A phenylalanine stands in a serine-rich loop of the target, a helix-turn-helix domain-containing protein from Flavobacteriaceae. The binder, a 68-residue minibinder, meets this loop and the neighbouring helices with two helices of its own.

Target sequence: MSESFSLELKNKLEHLMSSEKLYLRHELRLDDIAELLDISRHHASQVINENFNLNFYDFVNAYRIEEAKAKLCSGFENSSESISDIAYQCGFNNRVSFYKAFKKITHTTPTEFMIRAA

Starting binder: LEELIRALEDLIRRFKRLRRRVRRRGGGSRRARRIVRRINIIIIILVIARDKLEGALEKQKEKEKENQ

Predicted complex (target, then binder):
Amino acid sequence: MSESFSLELKNKLEHLMSSEKLYLRHELRLDDIAELLDISRHHASQVINENFNLNFYDFVNAYRIEEAKAKLCSGFENSSESISDIAYQCGFNNRVSFYKAFKKITHTTPTEFMIRAA
Amino acid sequence: LEELIRALEDLIRRFKRLRRRVRRRGGGSRRARRIVRRINIIIIILVIARDKLEGALEKQKEKEKENQ
């Protein structure tokens, strides 16, 4: 895969992530990315690894955690939201995976982040 | 444990309603903003307490599965 074509796919992927918010889909698979970019599953993995230095799961979780940070700072305006609800709204399937990803990416827990932002 | 979580949910909702009332009646005044900040702190504490209890409930349910 040429560097120019890889960069084209990177830009298209970034656009799809932001415009369609693919990262909010609980069942998002690498195959779905490959289909949207009209490339093989192997090439989709290669585009992500080469351009972002992340595997598929860490790439998706980076977007999810940015969304979660925004909601943690302002999400308590709604009467029904909890930390678990925010995790679910951001595409995570359970509290444990959310806490693990949040700590890995931000180096702090969601509760520590909330305390500092208050 | 589940009863405590529900009680915290109710308290959070009550403080959110109080916050809305203070904002509505206070018209953006300095006093109203100060009261809202205090309510926000209370809500944050209650949310964190609820999260800890939810974690404890998850662990309790895992132990029950291991003993089955």

All structures and effects described here come from computational prediction, and none is measured. Each trial alters the binder and is compared with the incumbent, the best design up to that point.

## Trial 1: position 9

Is E9Y predicted to enhance affinity, harm it or leave it alone? Harm it. The binder's E9, in helix 1, has no consistent contact with the target, and with tyrosine there the binder cannot be placed reliably. The contacts do not explain why. The starting design stays.

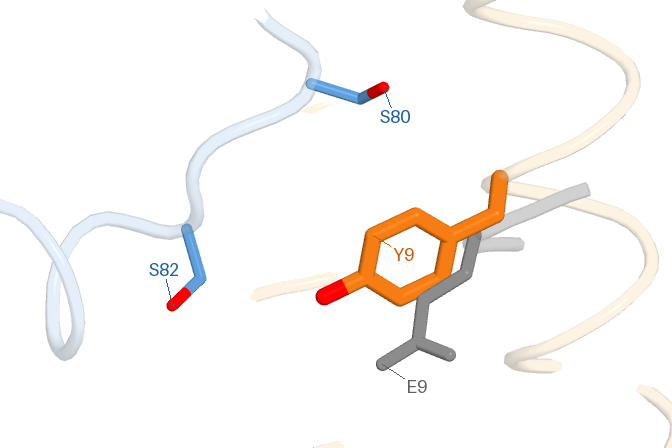
E9Y near target S80 and S82, with the old side chain in gray, the new one in orange and target residues in blue. In every panel, a dashed line is a polar contact in that particular model; the discussion ignores those that don't recur across predictions.

## Trial 2: positions 48 and 55

Does I48L + G55I qualify as an improvement? It does not; predicted binding falls. In the binder's helix 2, I48 rests against target T111 and I115, while G55 only grazes target R95. The variant's placement is uncertain. Leucine's different branching or the added bulk at 55 could spoil the fit, but the two cannot be separated.

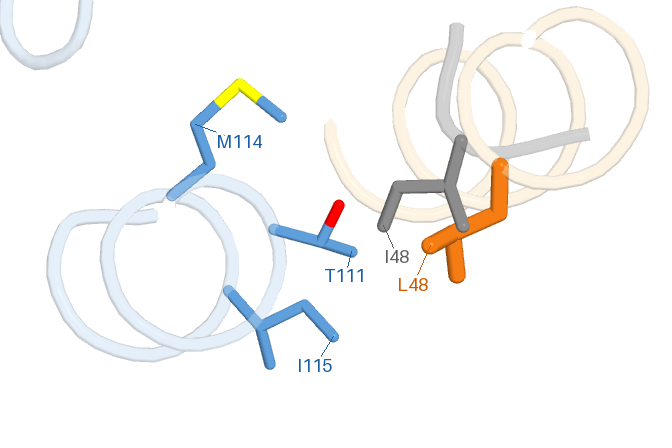
I48L with target T111, M114 and I115.

## Trial 3: positions 51 and 55

What verdict does D51V + G55E earn? Unfavourable; predicted binding drops. The binder's D51, in helix 2, forms a salt bridge and a backbone hydrogen bond with target R95, hydrogen-bonds to Y99 and lies against I83. Valine cannot supply the polar side-chain contacts, and no dependable complex emerges. The glutamate replacing G55 near R95 may also contribute.

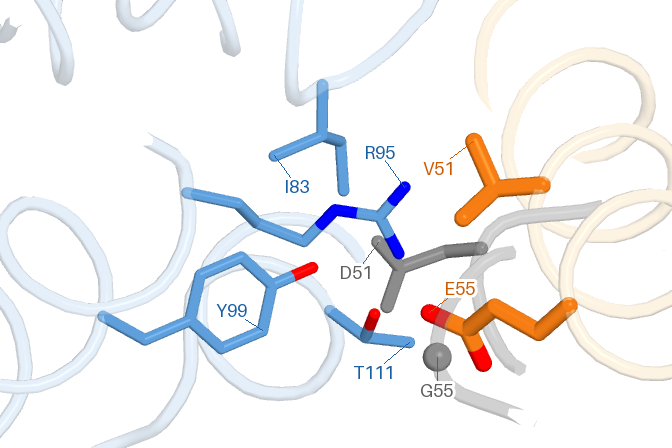
D51V + G55E with target I83, R95, Y99 and T111.

## Trial 4: position 19

Does R19L weaken the predicted interaction? Yes, it does. From helix 1, the binder's R19 hydrogen-bonds to the backbone of target F76 and forms a salt bridge with E77. Leucine has neither the charge nor the donor groups for this, which may be why the binder's position becomes uncertain.

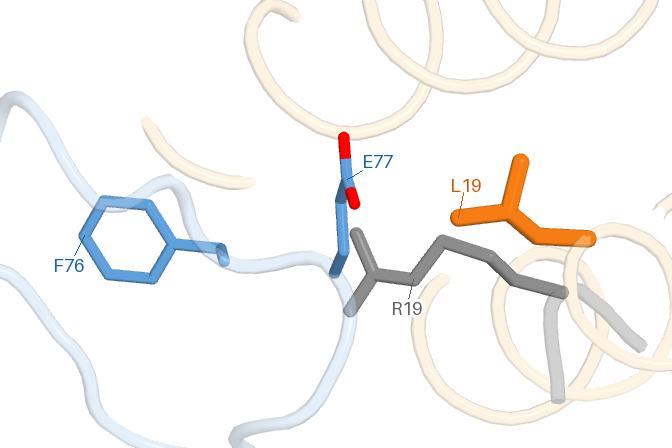
R19L with target F76 and E77.

## Trial 5: position 50

With R50N, is the modelled complex more or less stable? Much more stable. The binder's R50, in helix 2, leans on target S82, whereas the shorter asparagine only brushes E81 and S82.

The gains appear in helix 1, where binder E9, I12 and R13 all come to rest against target E81, although K16 gives up its packing with F76 and S79. Removing the long arginine plausibly lets the target loop settle against that helix. R50N joins the incumbent.

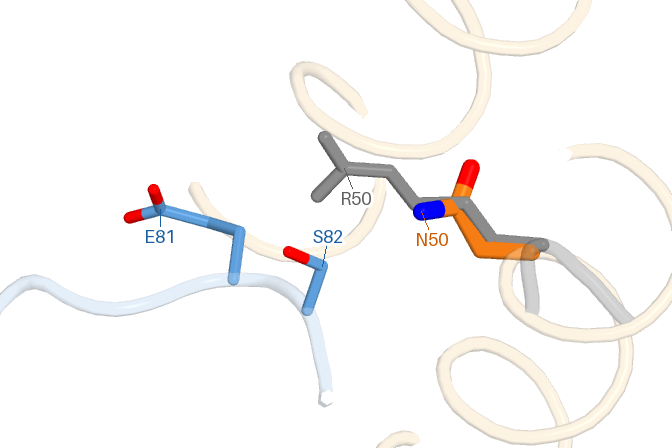
R50N with target E81 and S82.

## Trial 6: position 51

How should the predicted effect of D51E be classed? Strongly detrimental. Glutamate keeps the negative charge but carries it one carbon farther out, and the binder has no convincing placement. Aspartate's fit among target I83, R95 and Y99 seems to depend on length as well as charge.

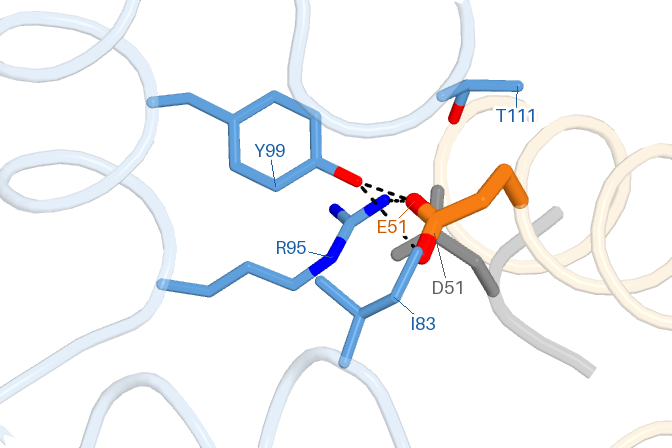
D51E with target I83, R95, Y99 and T111.

## Trial 7: position 9

Does E9Y earn a place now that the binder carries N50? It does not; predicted binding is about flat. E9 lies against target E81. Tyrosine keeps that contact and adds packing and a hydrogen bond with S82, to no clear benefit. The same change hurts in trial 1, so its effect depends on the surrounding design.

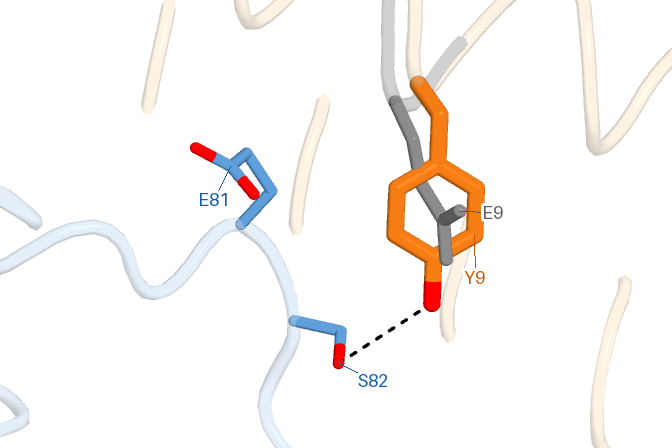
E9Y with target E81 and S82.

## Trial 8: position 47

What is the verdict on V47S? Very unfavourable; predicted binding falls sharply. The binder's V47, in helix 2, nestles among target F76, I83 and M114. Serine is small and polar, and probably leaves this greasy patch poorly covered. The variant cannot be positioned with any certainty.

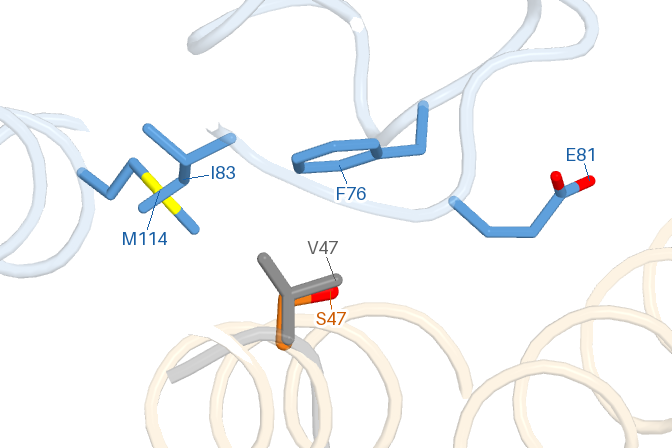
V47S, laid onto the earlier design's pose, with target F76, E81, I83 and M114.

## Trial 9: positions 36 and 47

Does V36I + V47K loosen the modelled complex? No, it is essentially unaffected. Binder position 36, in helix 2, has no lasting target contact either way. K47 leaves target I83 and M114 but still lies along F76, and hydrogen-bonds to the backbone of F76, S79 and E81.

The binder shifts: K16 and R19 find new hydrogen bonds to the loop, while E9, I12 and R13 lose their packing with target E81. Lysine's reach apparently permits an alternative fit that serine cannot make. Neither change is kept.

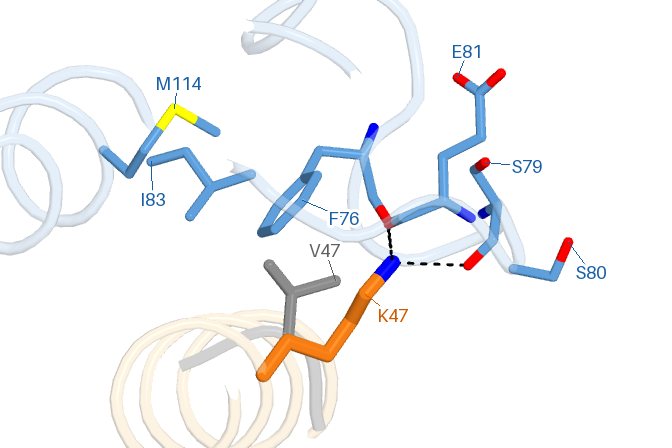
V47K with target F76, S79, S80, E81, I83 and M114.

## Trial 10: position 12

Would I12V make the predicted complex more or less stable? More stable. Both isoleucine and valine at this helix 1 position touch target E81. The only new feature is that binder E9 comes close to target D85, a pairing of like charges that hardly explains a gain. A smaller side chain may simply fit better. I12V is carried forward alongside R50N.

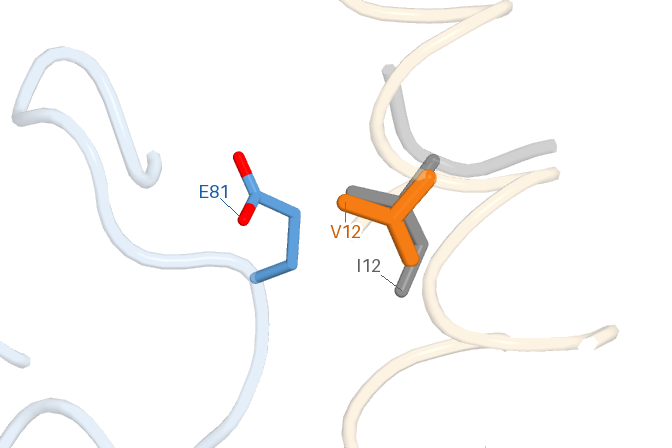
I12V with target E81.

## Trial 11: positions 54 and 58

Is E54D + E58T expected to be enhancing, neutral or detrimental? Severely detrimental. In the binder's helix 2, E54 hydrogen-bonds to target S84, and E58 lies against R95 and forms a salt bridge with it. Both side chains become shorter, one loses its charge, and no reliable arrangement is found. This trial cannot apportion the damage.

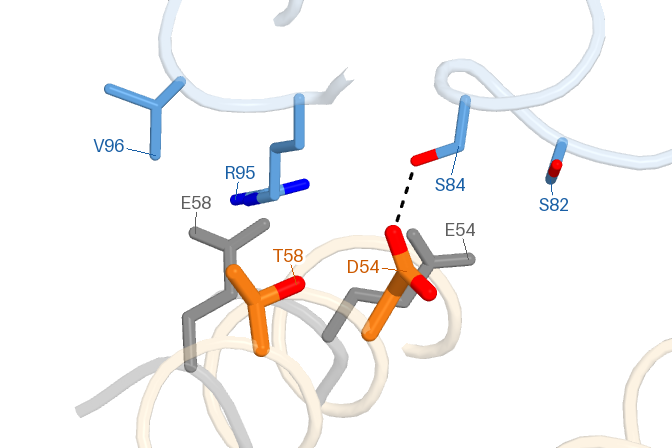
E54D + E58T with target S82, S84, R95 and V96.

## Trial 12: position 9

If only gains count, does E9L make the cut? No; predicted binding is roughly level. Leucine keeps the contact with target E81 and removes the negative charge near D85. Binder R19 gains a hydrogen bond to the F76 backbone, but K16 loses its salt bridge with E81. These effects may cancel, and E9 stays.

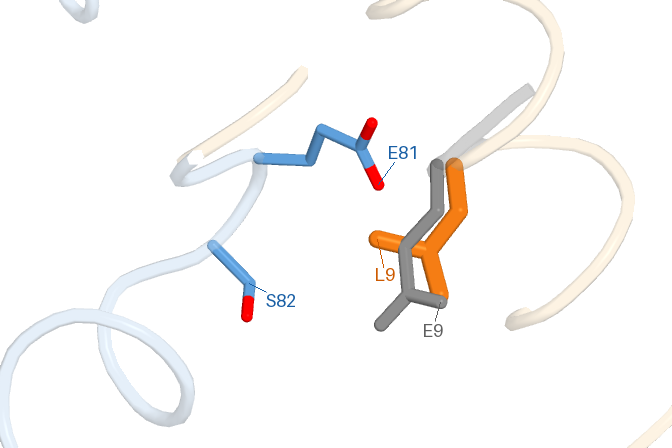
E9L with target E81 and S82.

## Trial 13: position 54

How is E54T to be judged? Very unfavourably; predicted binding drops steeply. Threonine gives up the hydrogen bond to target S84, instead bonding to R95 and resting against R95 and Y99. The binder moves, so that its I5 meets R95, its E9 meets S82 and S84, and both E9 and V12 lose their packing with E81. The long glutamate may help hold the more favourable alignment.

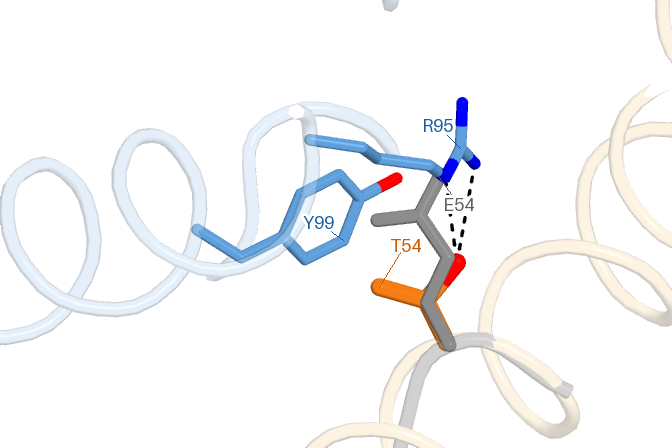
E54T with target R95 and Y99, the old binder laid onto the new pose.

## Trial 14: position 13

Is R13P expected to weaken the interaction? Yes. The binder's R13 both touches target E81 and forms a salt bridge with it, while proline keeps only the touch. Binder E9 also loses E81, although R19 gains a hydrogen bond to the F76 backbone. Proline lacks the amide hydrogen that a helix needs, so strain in helix 1 may add to the cost.

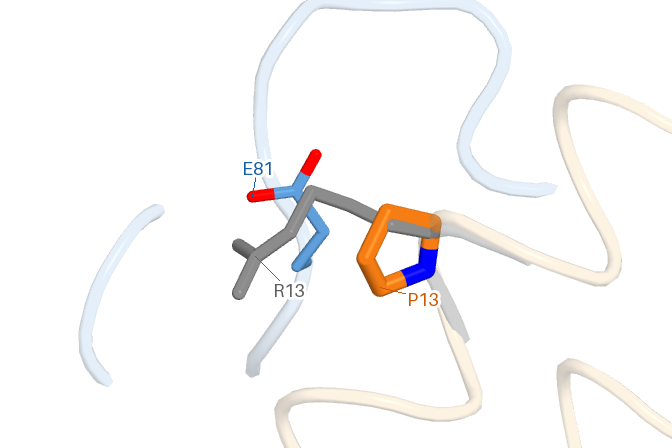
R13P with target E81.

## Trial 15: position 19

Would the modelled complex gain or lose stability with R19M? It loses a great deal. In the incumbent, R19 hydrogen-bonds to the backbone of target G75 and pairs with E77. Methionine is long but uncharged, and merely skims E77. Taken with R19L, this suggests that the position needs arginine's charged, hydrogen-bonding tip.

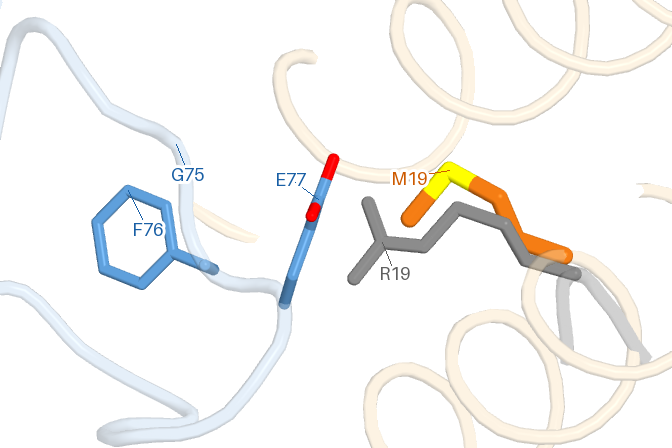
R19M with target G75, F76 and E77.

## Trial 16: position 23

Does R23H count as enhancing, neutral or detrimental? Neutral, by prediction. The binder's R23, farther along helix 1, also forms a salt bridge with target E77. Histidine makes no regular contact, and binder K16 loses its hydrogen bond to the N78 backbone. The bridge seems dispensable, perhaps because R19 already serves E77. The incumbent keeps R23.

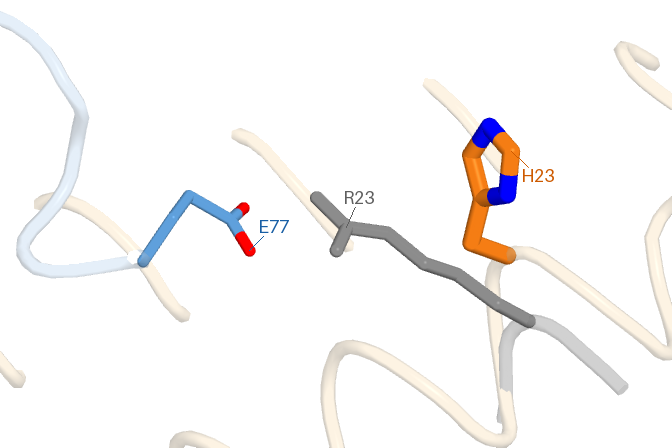
R23H with target E77.

## Trial 17: positions 9 and 50

Does E9Y + N50H merit keeping? It does; predicted binding rises. Tyrosine removes the like-charge pairing with target D85, hydrogen-bonds to E81 and D85, and lies across E81, S82 and D85. H50, like N50, only brushes S82. Binder K16 gains packing with E81 and R19 a hydrogen bond to the F76 backbone, while R13 loses its salt bridge to E81 and I48 its contact with T111.

A hydroxyl that donates hydrogen bonds suits this acidic surface. Still, E9Y alone is neutral in trial 7, before I12V, and N50H is not tested alone, so the credit belongs to the pair. Both enter the incumbent.

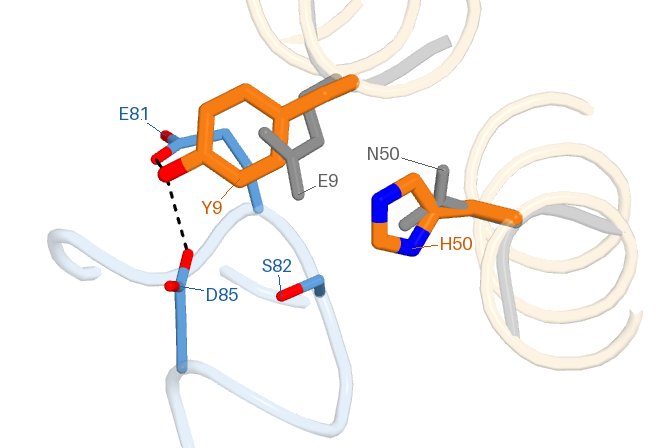
E9Y + N50H with target E81, S82 and D85.

## Trial 18: position 54

What verdict does E54D receive on its own? Highly unfavourable; predicted binding plunges, and the binder's placement becomes doubtful. Aspartate keeps the charge but is probably too short to preserve the hydrogen bond to target S84. This change could be enough to account for trial 11, leaving the effect of E58T unknown.

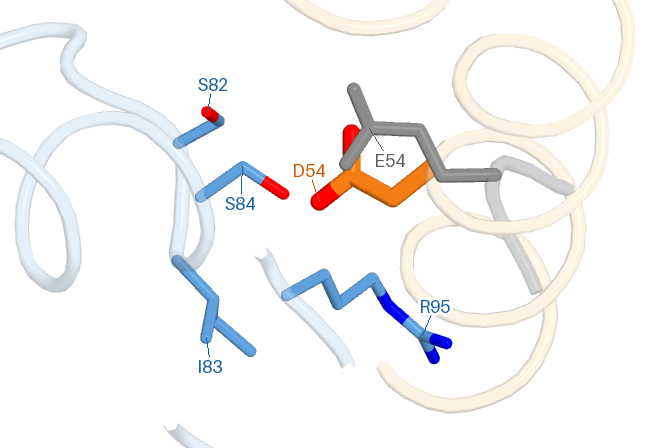
E54D with target S82, I83, S84 and R95.

## Trial 19: positions 9 and 43

Does Y9N + I43F weaken the modelled interaction? Yes, greatly. Asparagine loses tyrosine's hydrogen bonds to target E81 and D85 and scarcely reaches E81 and S82. In helix 2, F43 rests against target F76, as I43 does.

Binder K16 trades its packing and salt bridge with E81 for contact with F76, R19 loses its bond to the F76 backbone, and I48 regains T111. Losing the tyrosine is a plausible cause, but the bulkier F43 could also disturb the loop. Neither change is kept.

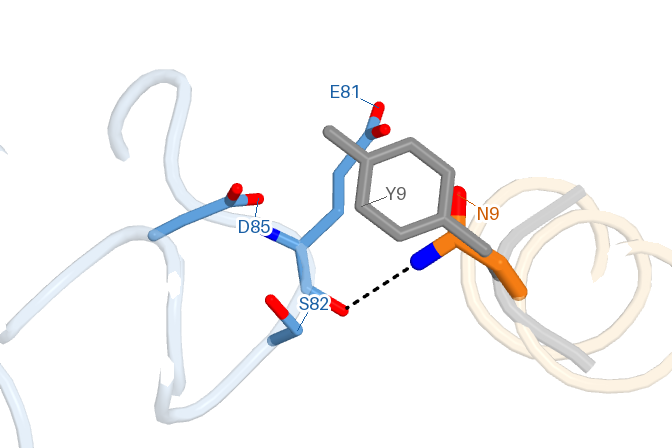
Y9N with target E81, S82 and D85.

## The resulting design

The best design is the incumbent from trial 17, which differs from the start by E9Y + I12V + R50H. Its predicted binding is far better than the starting design's, and its interface is modelled with confidence.

Final binder: LEELIRALYDLVRRFKRLRRRVRRRGGGSRRARRIVRRINIIIIILVIAHDKLEGALEKQKEKEKENQ

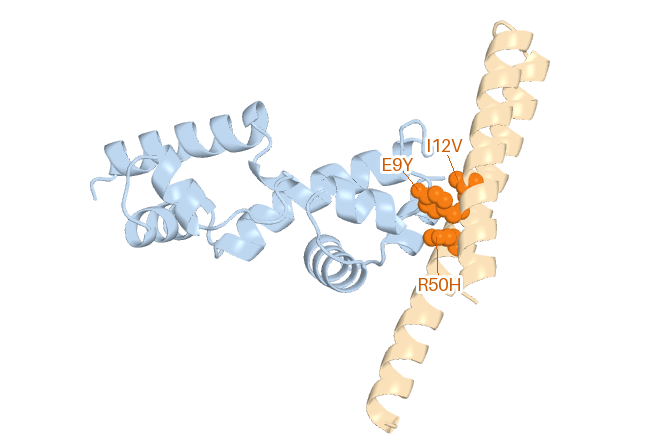
The whole final complex, with the target in pale blue, the binder in pale orange and the side chains that differ from the start as orange spheres.

## What this target wants

Along the binder's helix 1, the predictions favour side chains that complement the target's acidic loop and its exposed backbone. Position 19 calls for arginine, which reaches G75, F76 and E77, while R23 matters less. K16 binds the loop backbone and E81, though its importance is untested. Valine is preferred to isoleucine at 12. Tyrosine at 9 spans E81, S82 and D85, but shows a gain only in a design that also has V12 and H50.

Along helix 2, the predictions favour acids of exact length: aspartate at 51 for target R95 and Y99, and glutamate at 54 for S84. E58 adds a salt bridge to R95. Nonpolar I43, V47 and I48 cover the patch formed by target F76, I83, M114 and I115, although lysine at 47 is tolerated, alongside V36I, in a shifted fit. Position 50 does better with asparagine, or histidine together with Y9, than with arginine.

The predictions argue against nonpolar replacements at 19, proline at 13, serine at 47, a longer acid at 51 and a shorter side chain at 54. At those last two positions, keeping the charge is not enough.